Nanobody edits against a bacterial HTH cro/C1-type domain

The site on this bacterial HTH cro/C1-type domain-containing protein mixes hydrophobic side chains, largely on helices, with charged residues and stretches of loop. A binder has to cover the nonpolar surface without stripping water from polar groups that it leaves unpaired.

Target sequence: MRLREIFGTNLRRLRHASGLSQEELAHRAGINRNYVGLLERAANSPTLDTIERLAEELAVDPVRFFEKPGGR

Starting nanobody (VHH): QVQLQESGGGLVQAGGSLRLSCAASGNLSSFFFLGWYRQAPGKEREFVAGIFLKYTGYADSVKGRFTISRDNAKNTVYLQMNSLKPEDTAVYYCAAASESSDFAYWGQGTQVTVSS

Folding the sequences together gives this model.
Amino acid sequence: MRLREIFGTNLRRLRHASGLSQEELAHRAGINRNYVGLLERAANSPTLDTIERLAEELAVDPVRFFEKPGGR
Amino acid sequence: QVQLQESGGGLVQAGGSLRLSCAASGNLSSFFFLGWYRQAPGKEREFVAGIFLKYTGYADSVKGRFTISRDNAKNTVYLQMNSLKPEDTAVYYCAAASESSDFAYWGQGTQVTVSS
Repeated sequence: MRLREIFGTNLRRLRHASGLSQEELAHRAGINRNYVGLLERAANSPTLDTIERLAEELAVDPVRFFEKPGGR
Repeated sequence: QVQLQESGGGLVQAGGSLRLSCAASGNLSSFFFLGWYRQAPGKEREFVAGIFLKYTGYADSVKGRFTISRDNAKNTVYLQMNSLKPEDTAVYYCAAASESSDFAYWGQGTQVTVSS
């Protein structure tokens, strides 16, 4: 099971729960909108700094990005 | 390559306590994520508790009853489980992730059975 798949699944889930679009989240986190999309589709692995920044903007503990162990 | 080995499972009465251990073959401090998951028969594996860097988090169903901790000197992560309920019955898995790998490492699992 790949780390990027775990992260992407949970990023999408938590972003939807917060009511933010990919663009809105990217803007708040100071990252490219396309990068948020790549992360959610598991096309890229996140950096640790990006994980912390996204957690801050979503107002969640970073551990929540690992809640769902992966899925398709 | 990292190996994880859980121990400390067993049979316990409801209301009781258990402490699970997960020994790592590698340097535990090199992992940015350490976690416990569980899987009951016929159900999906679910998150229990985790440490991401210095952040700690718990599933709502265990919050206040379970405590995750780590001892880097012993290369071991722990799950202290208090006030156990029959619904906590599951195989408990340790997991870890490092920057050097795109894979999450998993242990073999340890059975916890809580009788009423």

All structures and changes in binding described here are computed, not measured. Numbering is sequential along each chain and follows no antibody scheme. Every edit is in the nanobody, and each mutant is compared with the reference, the best design up to that point.

The first mutant is p.Gly57Tyr/p.Phe103Glu. Gly57 in CDR2 only grazes target Val63, and Phe103 in CDR3 rests on target Arg2. Predicted affinity rises, and the mutant becomes the reference. Tyr57 lies against target Asp61, Val63 and Arg64 and hydrogen-bonds to the arginine, while Glu103 makes little contact. Binder Asp102 gains a hydrogen bond to the backbone of target Arg4, and binder Leu53 loses contact with target Glu52. The added helix coverage is a plausible cause, although neither edit is tested alone.

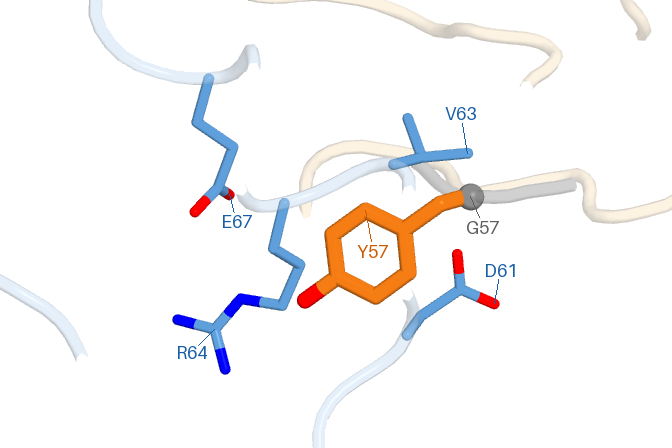
The p.Gly57Tyr edit beside target Asp61, Val63, Arg64 and Glu67, with the old residue gray, the new one orange and target residues blue. In every panel, a dashed line is a polar contact in that particular model; only those that persist from model to model count as bonds in the text.

In p.Phe31Leu/p.Thr56Ile, the edits replace a CDR1 phenylalanine with no persistent target contact and a CDR2 threonine that skims target Asp61 and Val63. The mutant ranks worse and is dropped. The new side chains are as peripheral as the old, so the contacts do not explain the result.

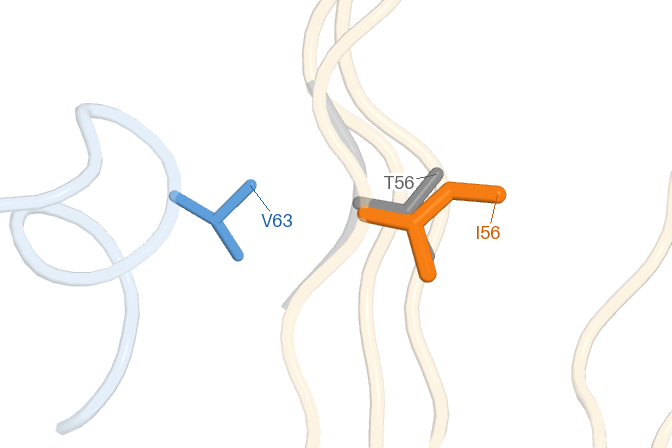
The p.Thr56Ile edit near target Val63.

The p.Phe32Tyr/p.Gly50Arg mutant alters Phe32 in CDR1, which sits against target Leu3, Leu48 and Phe66, and Gly50 in CDR2, which just reaches target Val63. Predicted affinity falls sharply, and the complex cannot be modelled reliably. A hydroxyl may be costly among these nonpolar residues, and a long, charged arginine may not fit where glycine does.

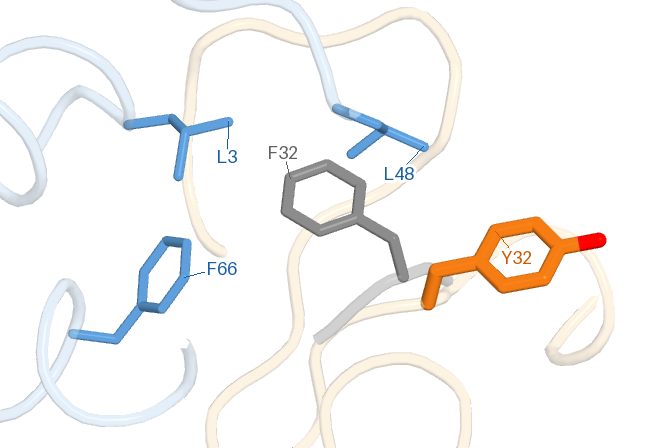
The p.Phe32Tyr edit overlaid on the reference pose, with target Leu3, Leu48 and Phe66.

Next is p.Phe33Ala/p.Asp102Leu. Phe33 in CDR1 contacts target Phe66. Asp102 in CDR3 forms salt bridges with target Arg2 and Arg4 and hydrogen bonds with target Ser45 and the backbone of Leu3 and Arg4. The mutant comes out far behind in the prediction, with no dependable binding geometry. Leucine cannot reproduce the carboxylate's interactions and alanine removes an aromatic contact, so either loss could be responsible.

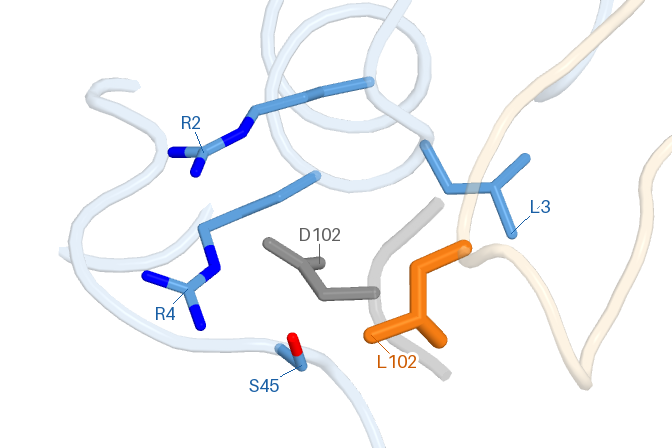
The p.Asp102Leu edit with target Arg2, Leu3, Arg4 and Ser45.

The p.Thr56Val/p.Glu99Phe mutant changes the peripheral Thr56 along with Glu99 in CDR3, which leans on target Leu48. Predicted binding is greatly reduced, and the nanobody's placement is uncertain. Valine is close to threonine in size, which puts more suspicion on the phenyl ring: it may be too bulky here, even beside a leucine.

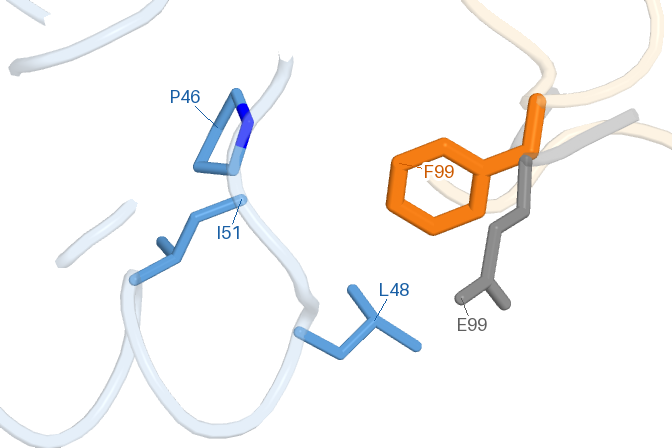
The p.Glu99Phe edit with target Pro46, Leu48 and Ile51.

In p.Phe33Arg/p.Tyr55Trp, one edit removes the ring that meets target Phe66. The other replaces Tyr55 in CDR2, which hydrogen-bonds to target Glu52 and lies against target Pro62. Predicted affinity decreases steeply, and no clear pose emerges. Arginine probably brings charge to a nonpolar contact, while tryptophan is unlikely to place a donor where the tyrosine hydroxyl sits.

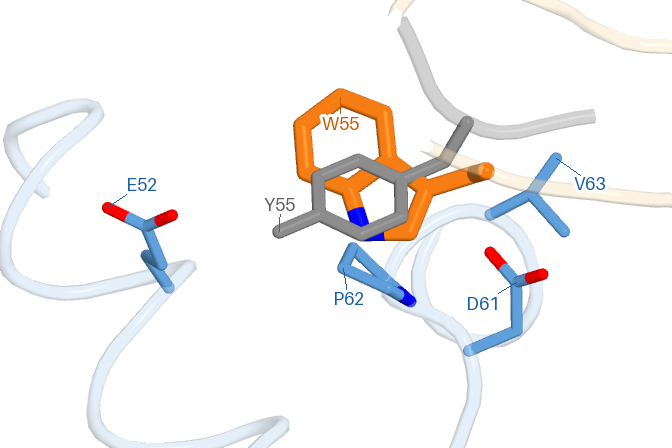
The p.Tyr55Trp edit with target Glu52, Asp61, Pro62 and Val63.

The p.Gly50Val/p.Tyr55His mutant edits the same tyrosine together with the glycine next to target Val63. It ranks far worse, and its contacts cannot be assigned. Histidine may be too short to reach target Glu52, and a branched valine may crowd the space that glycine leaves open.

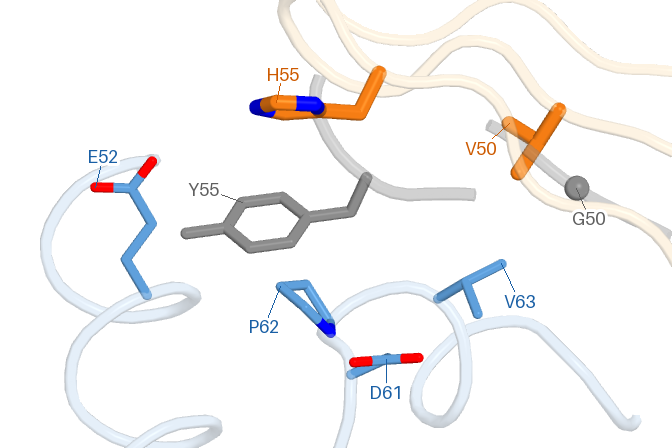
The p.Gly50Val/p.Tyr55His edits with target Glu52, Asp61, Pro62 and Val63.

With p.Tyr57Ile/p.Ala104Lys, the edits fall on the tyrosine covering target Asp61, Val63 and Arg64, and on Ala104 in CDR3, whose backbone hydrogen-bonds to that of target Met1. A large fall in predicted affinity follows, without a trustworthy model of the complex. Isoleucine lacks the ring and hydroxyl, and lysine adds positive charge near the target's arginine-bearing N-terminus. Both may contribute.

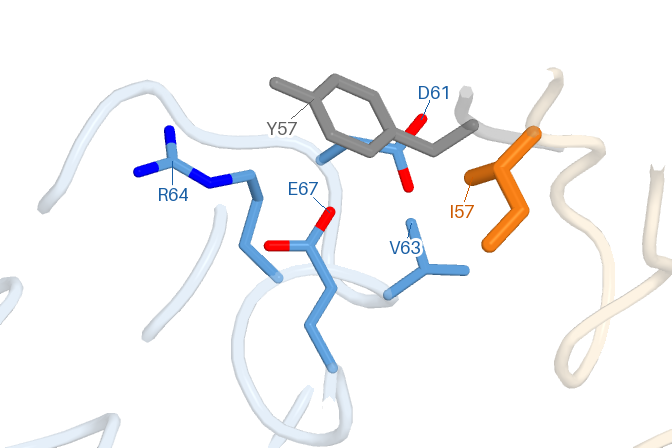
The p.Tyr57Ile edit with target Asp61, Val63, Arg64 and Glu67.

The p.Phe32Tyr/p.Tyr55Phe mutant adds a hydroxyl to the ring facing target Leu3, Leu48 and Phe66 and removes one from the residue bonded to target Glu52. Predicted binding is much reduced. Tyr32 touches target Leu48 and Ile51 but no longer Leu3 or Phe66, and Phe55 keeps target Pro62 but loses the hydrogen bond. Elsewhere in the binder, Tyr57 and Glu99 gain interactions while Asp102 and Trp106 give some up. The likely reading is that the nonpolar patch suits a bare ring and the carboxylate suits a donor, though the two effects are not separated.

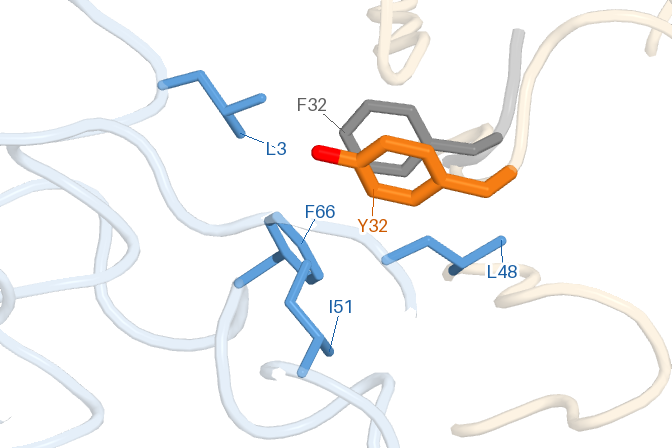
The p.Phe32Tyr edit with target Leu3, Leu48, Ile51 and Phe66.

Adjacent CDR2 residues change in p.Tyr55Pro/p.Thr56Ser, the first engaging target Glu52 and Pro62 and the second hardly involved. Predicted affinity falls a long way, and the pose is unresolved. Proline removes the phenol and restricts the backbone, which could also distort the loop.

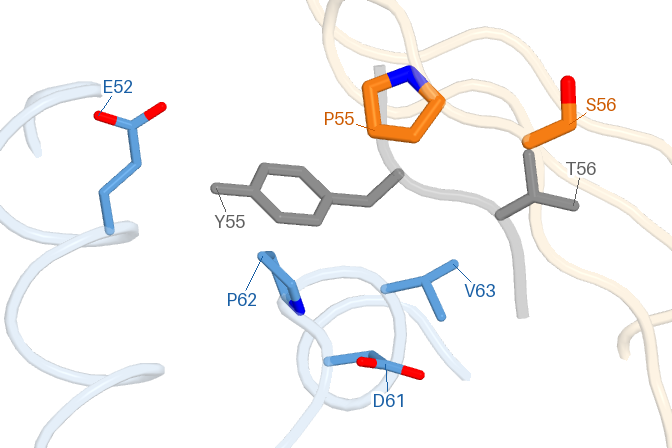
The p.Tyr55Pro/p.Thr56Ser edits with target Glu52, Asp61, Pro62 and Val63.

The p.Phe52Val/p.Ala104Phe mutant shrinks Phe52 in CDR2, which spans target Leu48, Ile51, Glu52, Pro62, Val63 and Phe66, and enlarges the alanine paired with the backbone of target Met1. It comes out ahead in the prediction and becomes the reference. Val52 retains target Pro62, Val63 and Phe66, and Phe104 keeps the backbone bond while reaching target Ile6. Binder Phe32 now meets target Ile51, and binder Glu99 hydrogen-bonds to the backbone of target Leu48. The smaller residue may let its neighbours settle closer while the new ring buries more nonpolar surface, but the credit belongs to the pair.

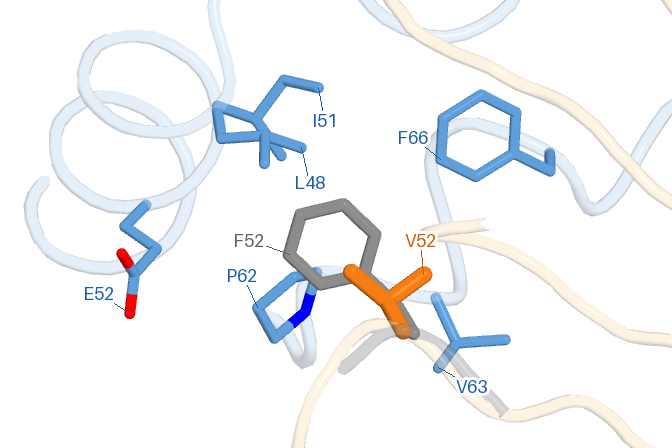
The p.Phe52Val edit with target Leu48, Ile51, Glu52, Pro62, Val63 and Phe66.

In p.Glu99Trp/p.Phe104Val, the edits replace the glutamate now engaging target Thr47 and Leu48 and the ring on target Ile6. Predicted affinity decreases greatly, leaving no reliable pose. Tryptophan cannot accept a hydrogen bond as a carboxylate does and may be too large, while valine may fall short of target Ile6.

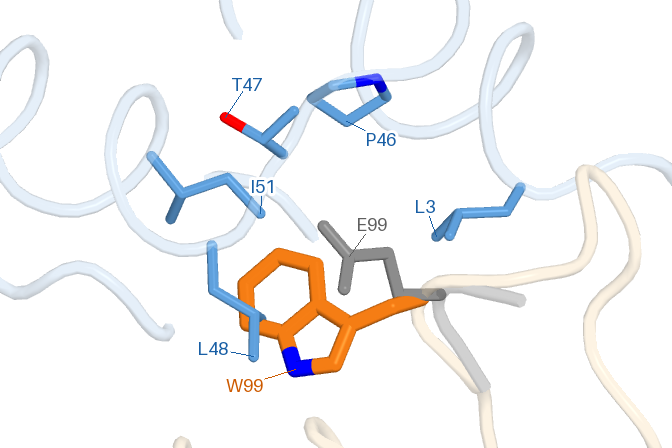
The p.Glu99Trp edit overlaid on the reference pose, with target Leu3, Pro46, Thr47, Leu48 and Ile51.

The p.Gly50Tyr/p.Leu53Asn mutant changes the glycine by target Val63 and Leu53 in CDR2, which touches target Glu52 again in the current reference. It ranks far worse, with no well-defined complex. Crowding at binder position 50 would fit the arginine and valine mutants too, although each carries a second edit.

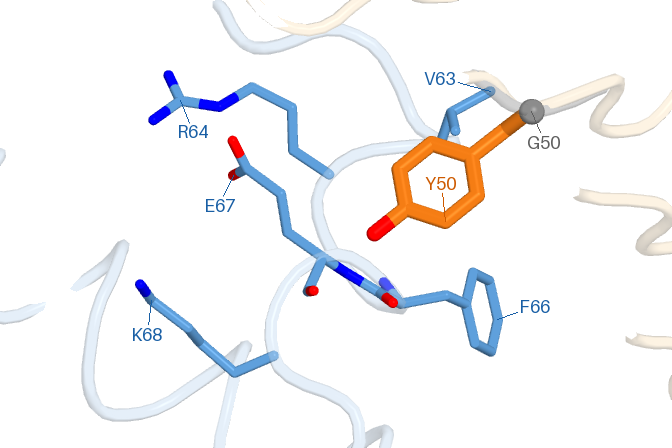
The p.Gly50Tyr edit overlaid on the reference pose, with target Val63, Arg64, Phe66, Glu67 and Lys68.

Both side chains grow in p.Leu53Tyr/p.Ala97Leu. Leu53 lies against target Glu52, and Ala97 in CDR3 brushes target Leu3. Predicted binding is strongly reduced, and the new contacts are uncertain. One or both positions may lack room, since light contact need not mean free space.

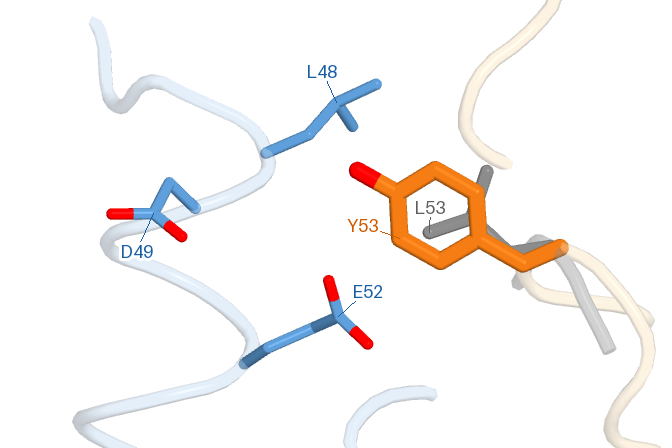
The p.Leu53Tyr edit overlaid on the reference pose, with target Leu48, Asp49 and Glu52.

The p.Phe32Ile/p.Val52Ile mutant alters Phe32, set among target Leu3, Leu48, Ile51 and Phe66, and Val52, which meets target Pro62, Val63 and Phe66. The prediction puts it far behind and yields no convincing pose. Both residues stay hydrophobic, which suggests that shape also matters on this patch.

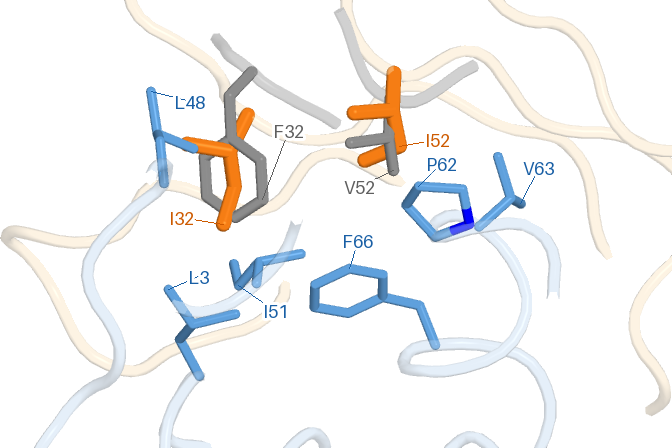
The p.Phe32Ile/p.Val52Ile edits overlaid on the reference pose, with target Leu3, Leu48, Ile51, Pro62, Val63 and Phe66.

The pair p.Phe31Leu/p.Thr56Ile recurs, now on the reference carrying Val52 and Phe104. Phe31 still has no lasting target contact, and Thr56 still skims target Asp61 and Val63. Predicted affinity increases, and the edits are kept. Neither new side chain adds a contact, and the only gain is that binder Asp102 sits more snugly against target Ser45. This does not account for the reversal, which may reflect the changed background or variability in the prediction.

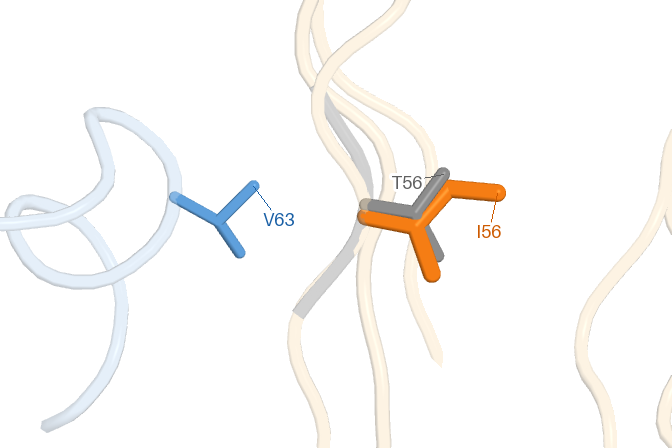
The p.Thr56Ile edit beside target Val63.

This mutant, p.Phe31Leu/p.Phe52Val/p.Thr56Ile/p.Gly57Tyr/p.Phe103Glu/p.Ala104Phe relative to the start, is the best design overall. It ranks far better than the starting nanobody, and its interface is predicted with confidence.

Final sequence: QVQLQESGGGLVQAGGSLRLSCAASGNLSSLFFLGWYRQAPGKEREFVAGIVLKYIYYADSVKGRFTISRDNAKNTVYLQMNSLKPEDTAVYYCAAASESSDEFYWGQGTQVTVSS

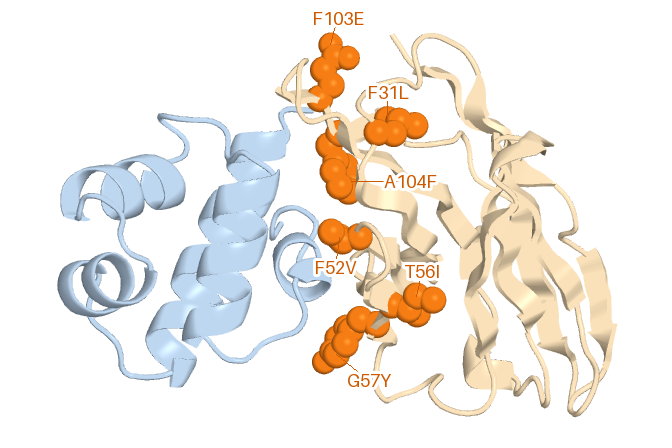
The final complex, with the target pale blue, the nanobody pale orange and side chains that differ from the start as orange spheres.

For this target, the predictions favor a closely fitted hydrophobic centre. Binder Phe32 covers target Leu3, Leu48, Ile51 and Phe66, supported by binder Phe33, framework Phe47 and a compact Val52. Binder Phe104 extends the cover to target Ile6 while pairing with the backbone of target Met1.

Around that centre, they favor matched polar partners on the binder: Asp102 for target Arg2, Arg4 and Ser45, Tyr55 for target Glu52, Tyr57 for target Arg64, and Glu99 and framework Tyr37 for the target backbone at Leu48 and Phe66, respectively. In the binder, they disfavor a hydroxyl or branched side chain at 32, loss of the ring at 33, added bulk at 50 or 97, aromatics at 99, and replacement of Leu53, Tyr55, Tyr57 or Asp102. Because every mutant carries two edits, these preferences are inferences, firmest where several mutants agree, as at binder positions 32, 50 and 55.